# Substitutions in a minibinder against a LysM domain-containing protein

The target is a LysM domain-containing protein, and the sequence used here may be just one domain of it.

Target sequence: MGNYIVADGDNLWSISGQGSVYGNPYQWPLIFKNNSSKIKDADLIYPGQTFDIPKASDAEIAAAVEHAKTRGAWVIGEVEASDLNYLAQ

Starting minibinder, 89 residues: LSPELNHSLDSKIYAMMKELGISPEEYLKGPPLSPEEVKRGINLLLESAKKDKSPYYKDFEKVAEKILKNPEKFTTIKEIHRFFVENLQ

Computed backbone of the complex, before any changes:
């Protein structure tokens, strides 16, 4: 249970990759899902936002990593159907 | 387009938004860019990748050159981002 304040140049991938967070950029969907009320588009976050960094079960981590690997190409500002499907799980 | 390359591109698109004074909220509205703004944003994207010693610099440079040949064909940052996504390997 920790908080992260978004800095200039951050995206969920880079945040997830920090050793103080998860040390694994492929775990970014955990942050997305836990903060989905604040994050409308996984690829568009704002400096100054505060995200809760969840602790997750092995099953939740595996689902997040699979989503990150299978999501497909994206453009900032376009909500991906695969992201919506992941959130509904 | 690998997730690593797509995320690296996202960070450069954010840098371009900052250079052009376009907030994430404004980005979603799709404000029109002049050809001069397109050139300035693209040059910043390349400068940012160079400063970061990005392994993708040459890939960005190839696509950037295509945009710079016809900057008037690009009216929003989202269109520029989509062009990179479509043309990066």
């Amino acid at each position: 249970m920790g908080n992260y304040i978004v800095a200039d140049g951050d995206n969920l991938w880079s945040i997830s990759g920090q050793g103080s967070v998860y040390g694994n950029p492929y775990q970014w969907p955990l942050i997305f899902k836990n903060n989905s009320s604040k994050i409308k588009d996984a690829d568009l976050i704002y400096p100054g936002q505060t995200f809760d960094i969840p602790k997750a079960s092995d099953a939740e981590i595996a689902a997040a990593v699979e989503h990150a690997k299978t999501r497909g190409a994206w453009v900032i500002g376009e909500v991906e159907a695969s992201d919506l499907n992941y959130l509904a799980q | 387009l690998s997730p690593e390359l797509n995320h690296s591109l996202d960070s450069k698109i954010y840098a371009m938004m900052k250079e052009l004074g376009i907030s994430p909220e404004e980005y979603l509205k799709g404000p029109p860019l002049s050809p001069e703004e397109v050139k300035r944003g693209i040059n910043l994207l390349l400068e940012s990748a160079k400063k970061d010693k990005s392994p993708y610099y040459k890939d960005f440079e190839k696509v950037a050159e295509k945009i710079l040949k016809n900057p008037e064909k690009f009216t929003t940052i989202k269109e520029i981002h989509r062009f990179f996504v479509e043309n990066l390997q």

The site consists mostly of target loops. It offers aromatic side chains (W13, Y26, Y46, W74), aliphatic ones (L44, V75, I76) and several acids (D8, D43, E78). The binder faces it with helices 1, 2 and 5.

All structures and binding effects here are computed, and none is measured. Each round modifies the best design so far, called the parent, and is compared with it.

## Round 1: R to Y at position 82

R to Y at position 82, within the binding region, is predicted to disfavor binding. In the parent, this helix 5 arginine rests on target V75 and forms a salt bridge with target E78. The variant cannot be placed reliably, so its contacts are unknown, but losing the positive charge is a plausible cost. R82 stays.

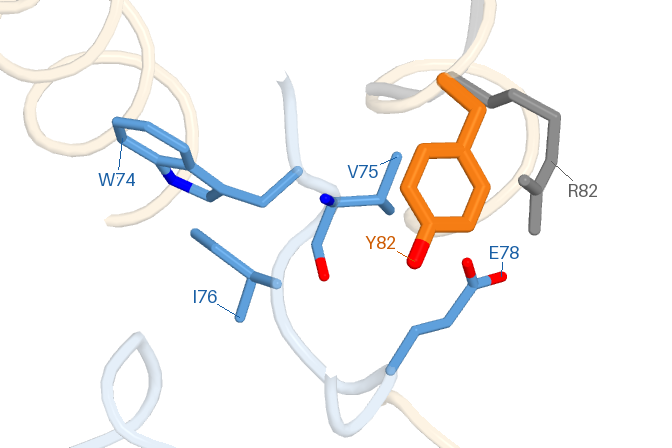
R to Y at position 82, overlaid on the parent's pose, with the old side chain gray, the new one orange and target W74, V75, I76 and E78 blue. Each close-up shows one of several predicted models, with close polar atoms joined by dashes; the description keeps to bonds found in a majority of the models.

## Round 2: K to H at position 78

The K to H substitution at position 78 reduces predicted affinity. The lysine, also on helix 5, lies against target E78, while the variant's placement is uncertain. A shorter, mostly neutral histidine may suit this acidic neighbor less well. K78 stays.

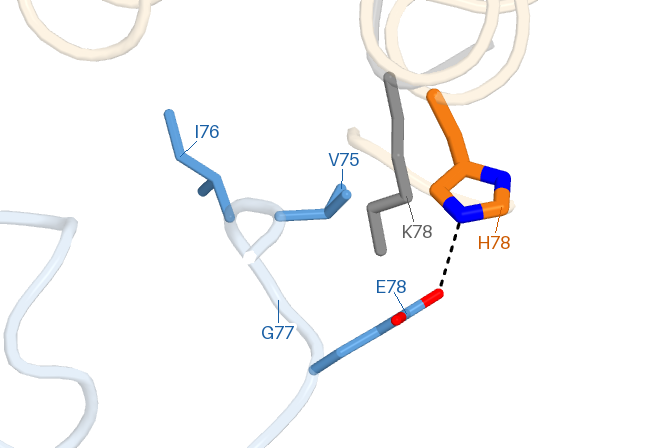
K to H at position 78, near target V75, I76, G77 and E78.

## Round 3: H to W at position 7

The variant with H to W at position 7 is predicted to bind far better than the parent. From helix 1, histidine touches target W13 and W74. Tryptophan keeps both and also reaches target N11 and W28, while binder P3 picks up target Y26. The larger ring probably fills an aromatic pocket that histidine leaves partly empty. This variant becomes the parent.

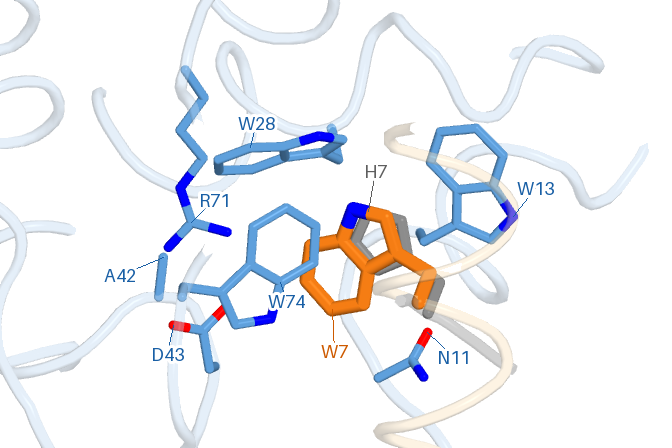
H to W at position 7, among target N11, W13, W28 and W74.

## Round 4: S to A at position 8

S to A at position 8 renders the binder more potent in the model. Neither residue makes lasting contact with the target, so contacts do not explain the gain. Alanine favors helices more than serine does and may steady helix 1 beside binder W7. A8 is carried forward.

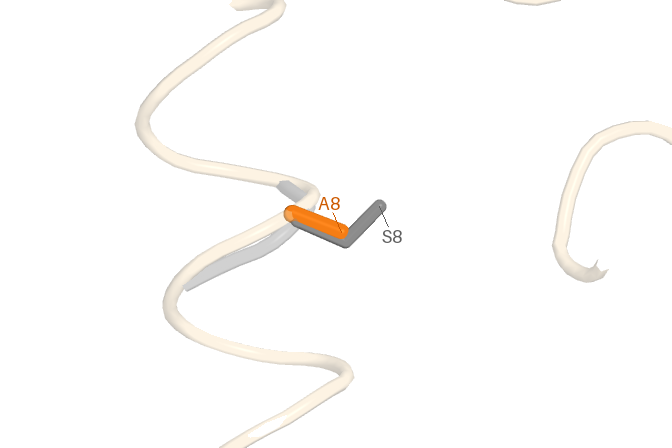
S to A at position 8, with no target residue close enough to draw.

## Round 5: E to R at position 25

E to R at position 25 is flagged by the model as probably looser than the parent. Both side chains lean on target Y46 from helix 2, and elsewhere binder P3 loses target Y26. The contacts give no clear reason why reversing the charge should hurt. E25 stays.

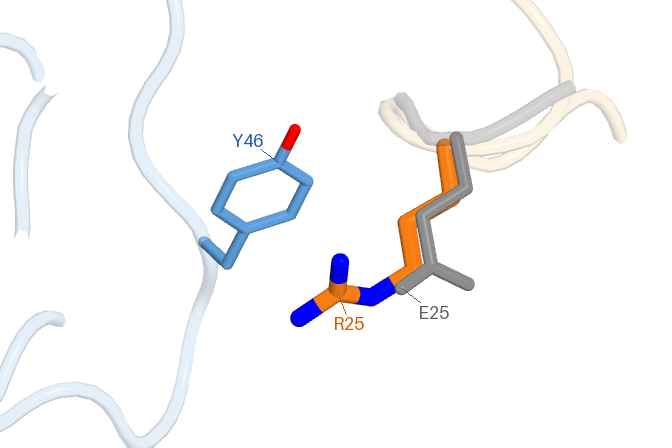
E to R at position 25, beside target Y46.

## Round 6: D to L at position 10

Per the model, D to L at position 10 probably lowers affinity. The helix 1 aspartate hydrogen-bonds to target W74 and touches W74 and I76, although it sits near the like charge of target D43. Leucine meets target N11, D43 and I76 but gives up W74.

Binder N6 also loses its hydrogen bond to the W74 backbone, and binder L28 and K78 lose target G77 and E78, respectively. These interactions seem to outweigh any relief from charge repulsion. D10 stays.

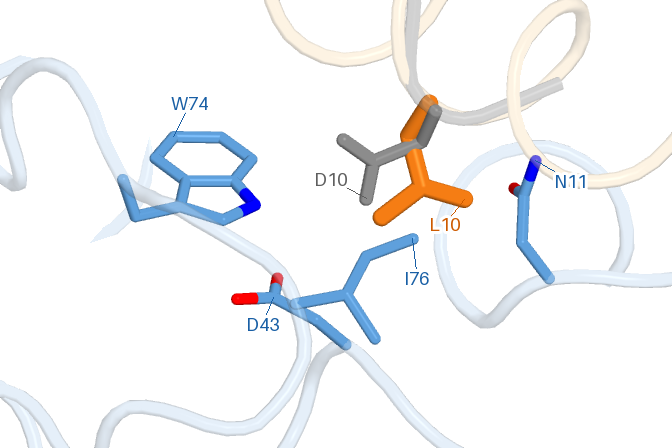
D to L at position 10, with target N11, D43, W74 and I76.

## Round 7: H to N at position 81

H to N at position 81, on the binding face of helix 5, is predicted to favor binding. Histidine sits against target V75 and I76 and hydrogen-bonds to the I76 backbone. Asparagine keeps that bond and the V75 contact but no longer packs against I76, and binder P3 loses target Y26. The smaller amide may make the same bond with less crowding. N81 is carried forward.

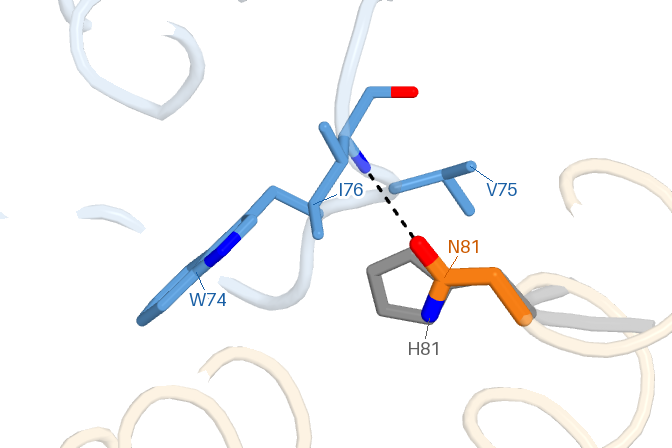
H to N at position 81, alongside target W74, V75 and I76.

## Round 8: M to L at position 16

The M to L substitution at position 16 is roughly neutral for predicted affinity. Neither side chain consistently reaches the target from this helix 1 position, and both are hydrophobic and similar in size. The parent keeps M16.

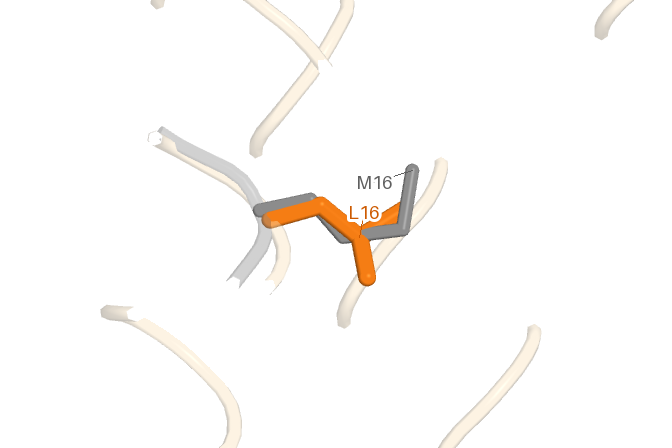
M to L at position 16, with no target residue within drawing range.

## Round 9: I to P at position 13

Compared with the parent, the variant with I to P at position 13 has far worse computed binding. Proline touches target I76 as isoleucine does, but binder E25 loses target Y46. Proline lacks the backbone NH needed for helical hydrogen bonding and probably distorts helix 1. I13 stays.

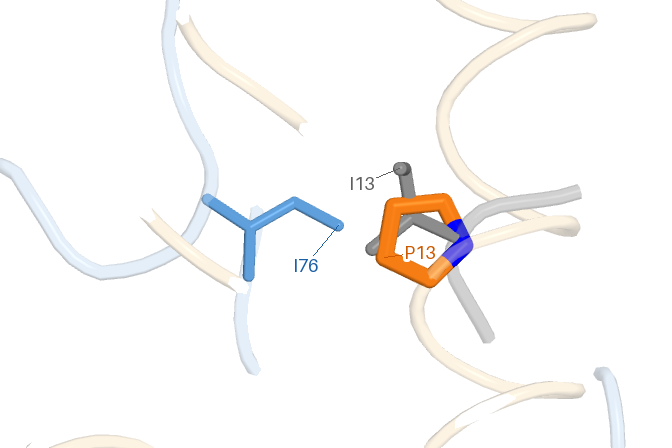
I to P at position 13, opposite target I76.

## Round 10: K to G at position 53

K to G at position 53 is expected to render the binder less potent. This loop position has no stable target contact with either residue, so the interface offers no explanation. Added flexibility or the lost charge might act indirectly. K53 stays.

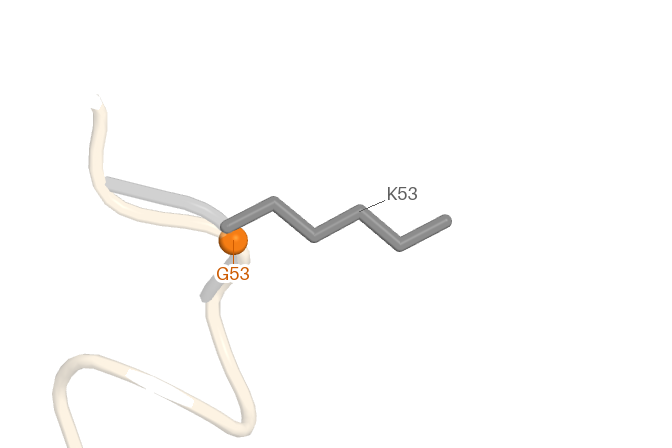
K to G at position 53, with no target residue near enough to show.

## Round 11: I to W at position 13

The model flags I to W at position 13 as probably far looser than the parent. Tryptophan retains the contact with target I76, but binder N81 loses its hydrogen bond to that residue's backbone. The bulky ring may push the target loop out of alignment. Together with round 9, this suggests a need for a medium-sized side chain compatible with a helix. I13 stays.

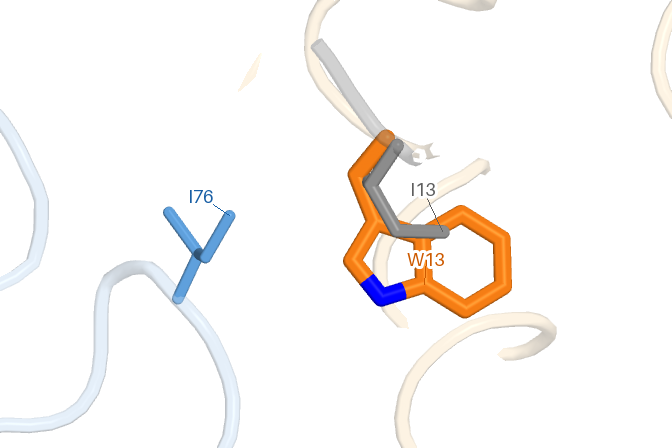
I to W at position 13, next to target I76.

## Round 12: N to F at position 6 and D to Q at position 10

Per the model, N to F at position 6 together with D to Q at position 10 probably lowers affinity sharply. In the parent, both helix 1 residues touch and hydrogen-bond to target W74. Binder F6 lies against target A73 and W74, and binder Q10 against target D43 and I76, but both bonds are gone. Binder P3 gains target W13 and Y26.

The same two bonds disappear in round 6, which makes their loss a likely cause, although neither substitution can be blamed alone. Both are dropped.

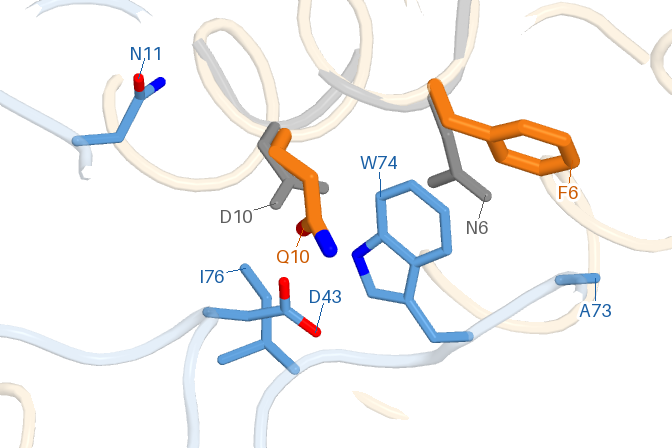
N to F at position 6 and D to Q at position 10, with target N11, D43, A73, W74 and I76.

## Round 13: W to H at position 7

W to H at position 7, within the binding region, strongly disfavors binding in the model. Histidine keeps target W13 and W74 but loses N11 and W28. This reverses round 3 and suggests that filling the pocket still matters with binder A8 and N81 in place. W7 stays.

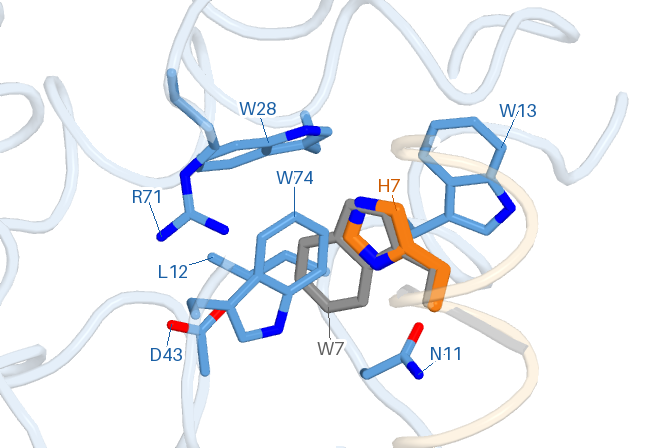
W to H at position 7, among target N11, W13, W28 and W74.

## Round 14: N to E at position 81

The N to E substitution at position 81 reduces computed affinity. Glutamate keeps target V75 and the bond to the I76 backbone, and it adds packing against I76. Elsewhere, binder L1 loses target A73, and binder Y14 loses its hydrogen bond to the target I45 backbone.

Histidine and glutamate both press on I76 and both trail asparagine, so a compact, neutral side chain may fit better here. N81 stays.

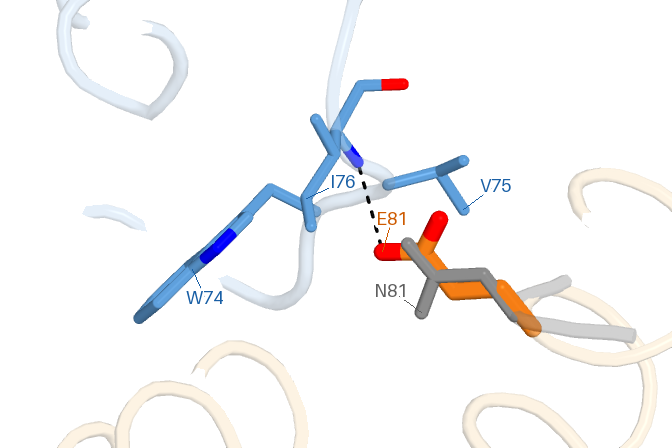
N to E at position 81, alongside target W74, V75 and I76.

## Round 15: W to P at position 7

The model judges the variant with W to P at position 7 to bind far worse than the parent. Tryptophan engages target N11, W13, W28 and W74, whereas the proline variant yields no trustworthy binding geometry. Proline probably both empties the pocket and disturbs helix 1. W7 stays.

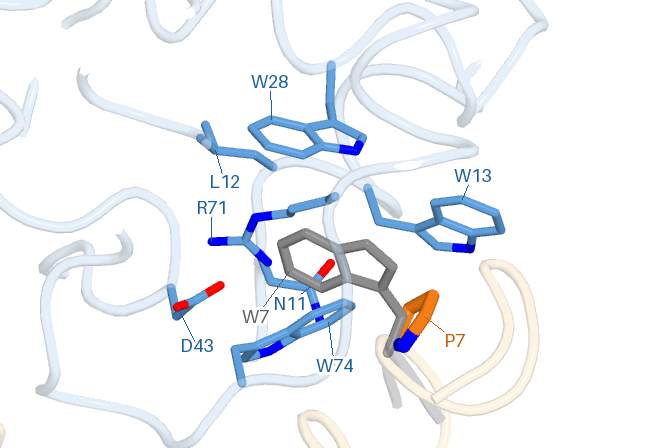
W to P at position 7, overlaid on the parent's pose, with target N11, W13, W28 and W74.

## Round 16: L to M at position 5 and S to D at position 11

L to M at position 5 together with S to D at position 11 is predicted to render the binder more potent. Both lie in helix 1. Position 5 has no persistent target contact before or after. Binder S11 grazes target N11, and D11 grazes target G9 as well.

Binder P3 gains target K69 and W74, while the L1 contact and Y14 hydrogen bond lost in round 14 disappear here too, so those losses alone do not decide an outcome. Helix 1 may settle slightly differently, but the credit cannot be assigned to either substitution. Both are kept.

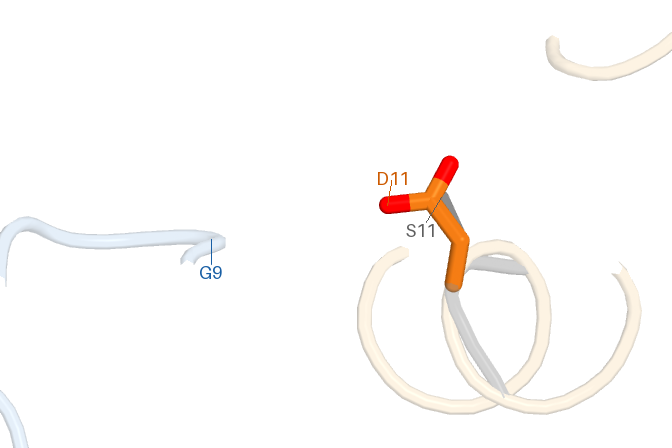
S to D at position 11, near target G9.

## The resulting design

The round 16 variant is the best overall, with a confidently modelled interface and far better predicted binding than the start. It carries L to M at position 5, H to W at position 7, S to A at position 8, S to D at position 11 and H to N at position 81.

Final sequence: LSPEMNWALDDKIYAMMKELGISPEEYLKGPPLSPEEVKRGINLLLESAKKDKSPYYKDFEKVAEKILKNPEKFTTIKEINRFFVENLQ

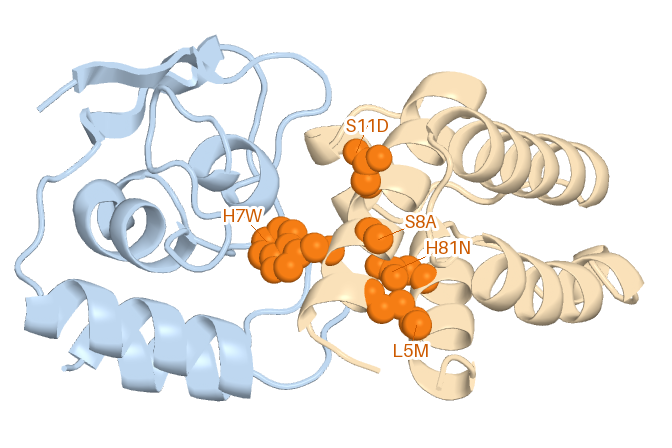
The whole final complex, with the target pale blue, the binder pale orange and the side chains that differ from the start as orange spheres.

## What this target wants from a binder

The predictions favor a large aromatic at binder position 7, where tryptophan meets target N11, W13, W28 and W74. Beside it, they favor short polar residues, binder N6 and D10, that hydrogen-bond to target W74, even with target D43 close by.

Around target V75 and I76, fit appears to count for more than bulk. The preferred binder residues are isoleucine at position 13 and asparagine at position 81. Binder Y14, M17, Y27 and V85 also line this patch but are untested. Near target E78, the predictions favor keeping binder R82 and K78 positive, although only R82 retains a contact in the final model. At the margins, they favor binder A8 and the pair M5 and D11.

They disfavor proline at the tested helix 1 positions, a smaller residue at position 7, a bulky ring at position 13 and trading the W74 hydrogen bonds for packing. Arginine at position 25 and glycine at position 53 also weaken predicted binding, for reasons the contacts leave open.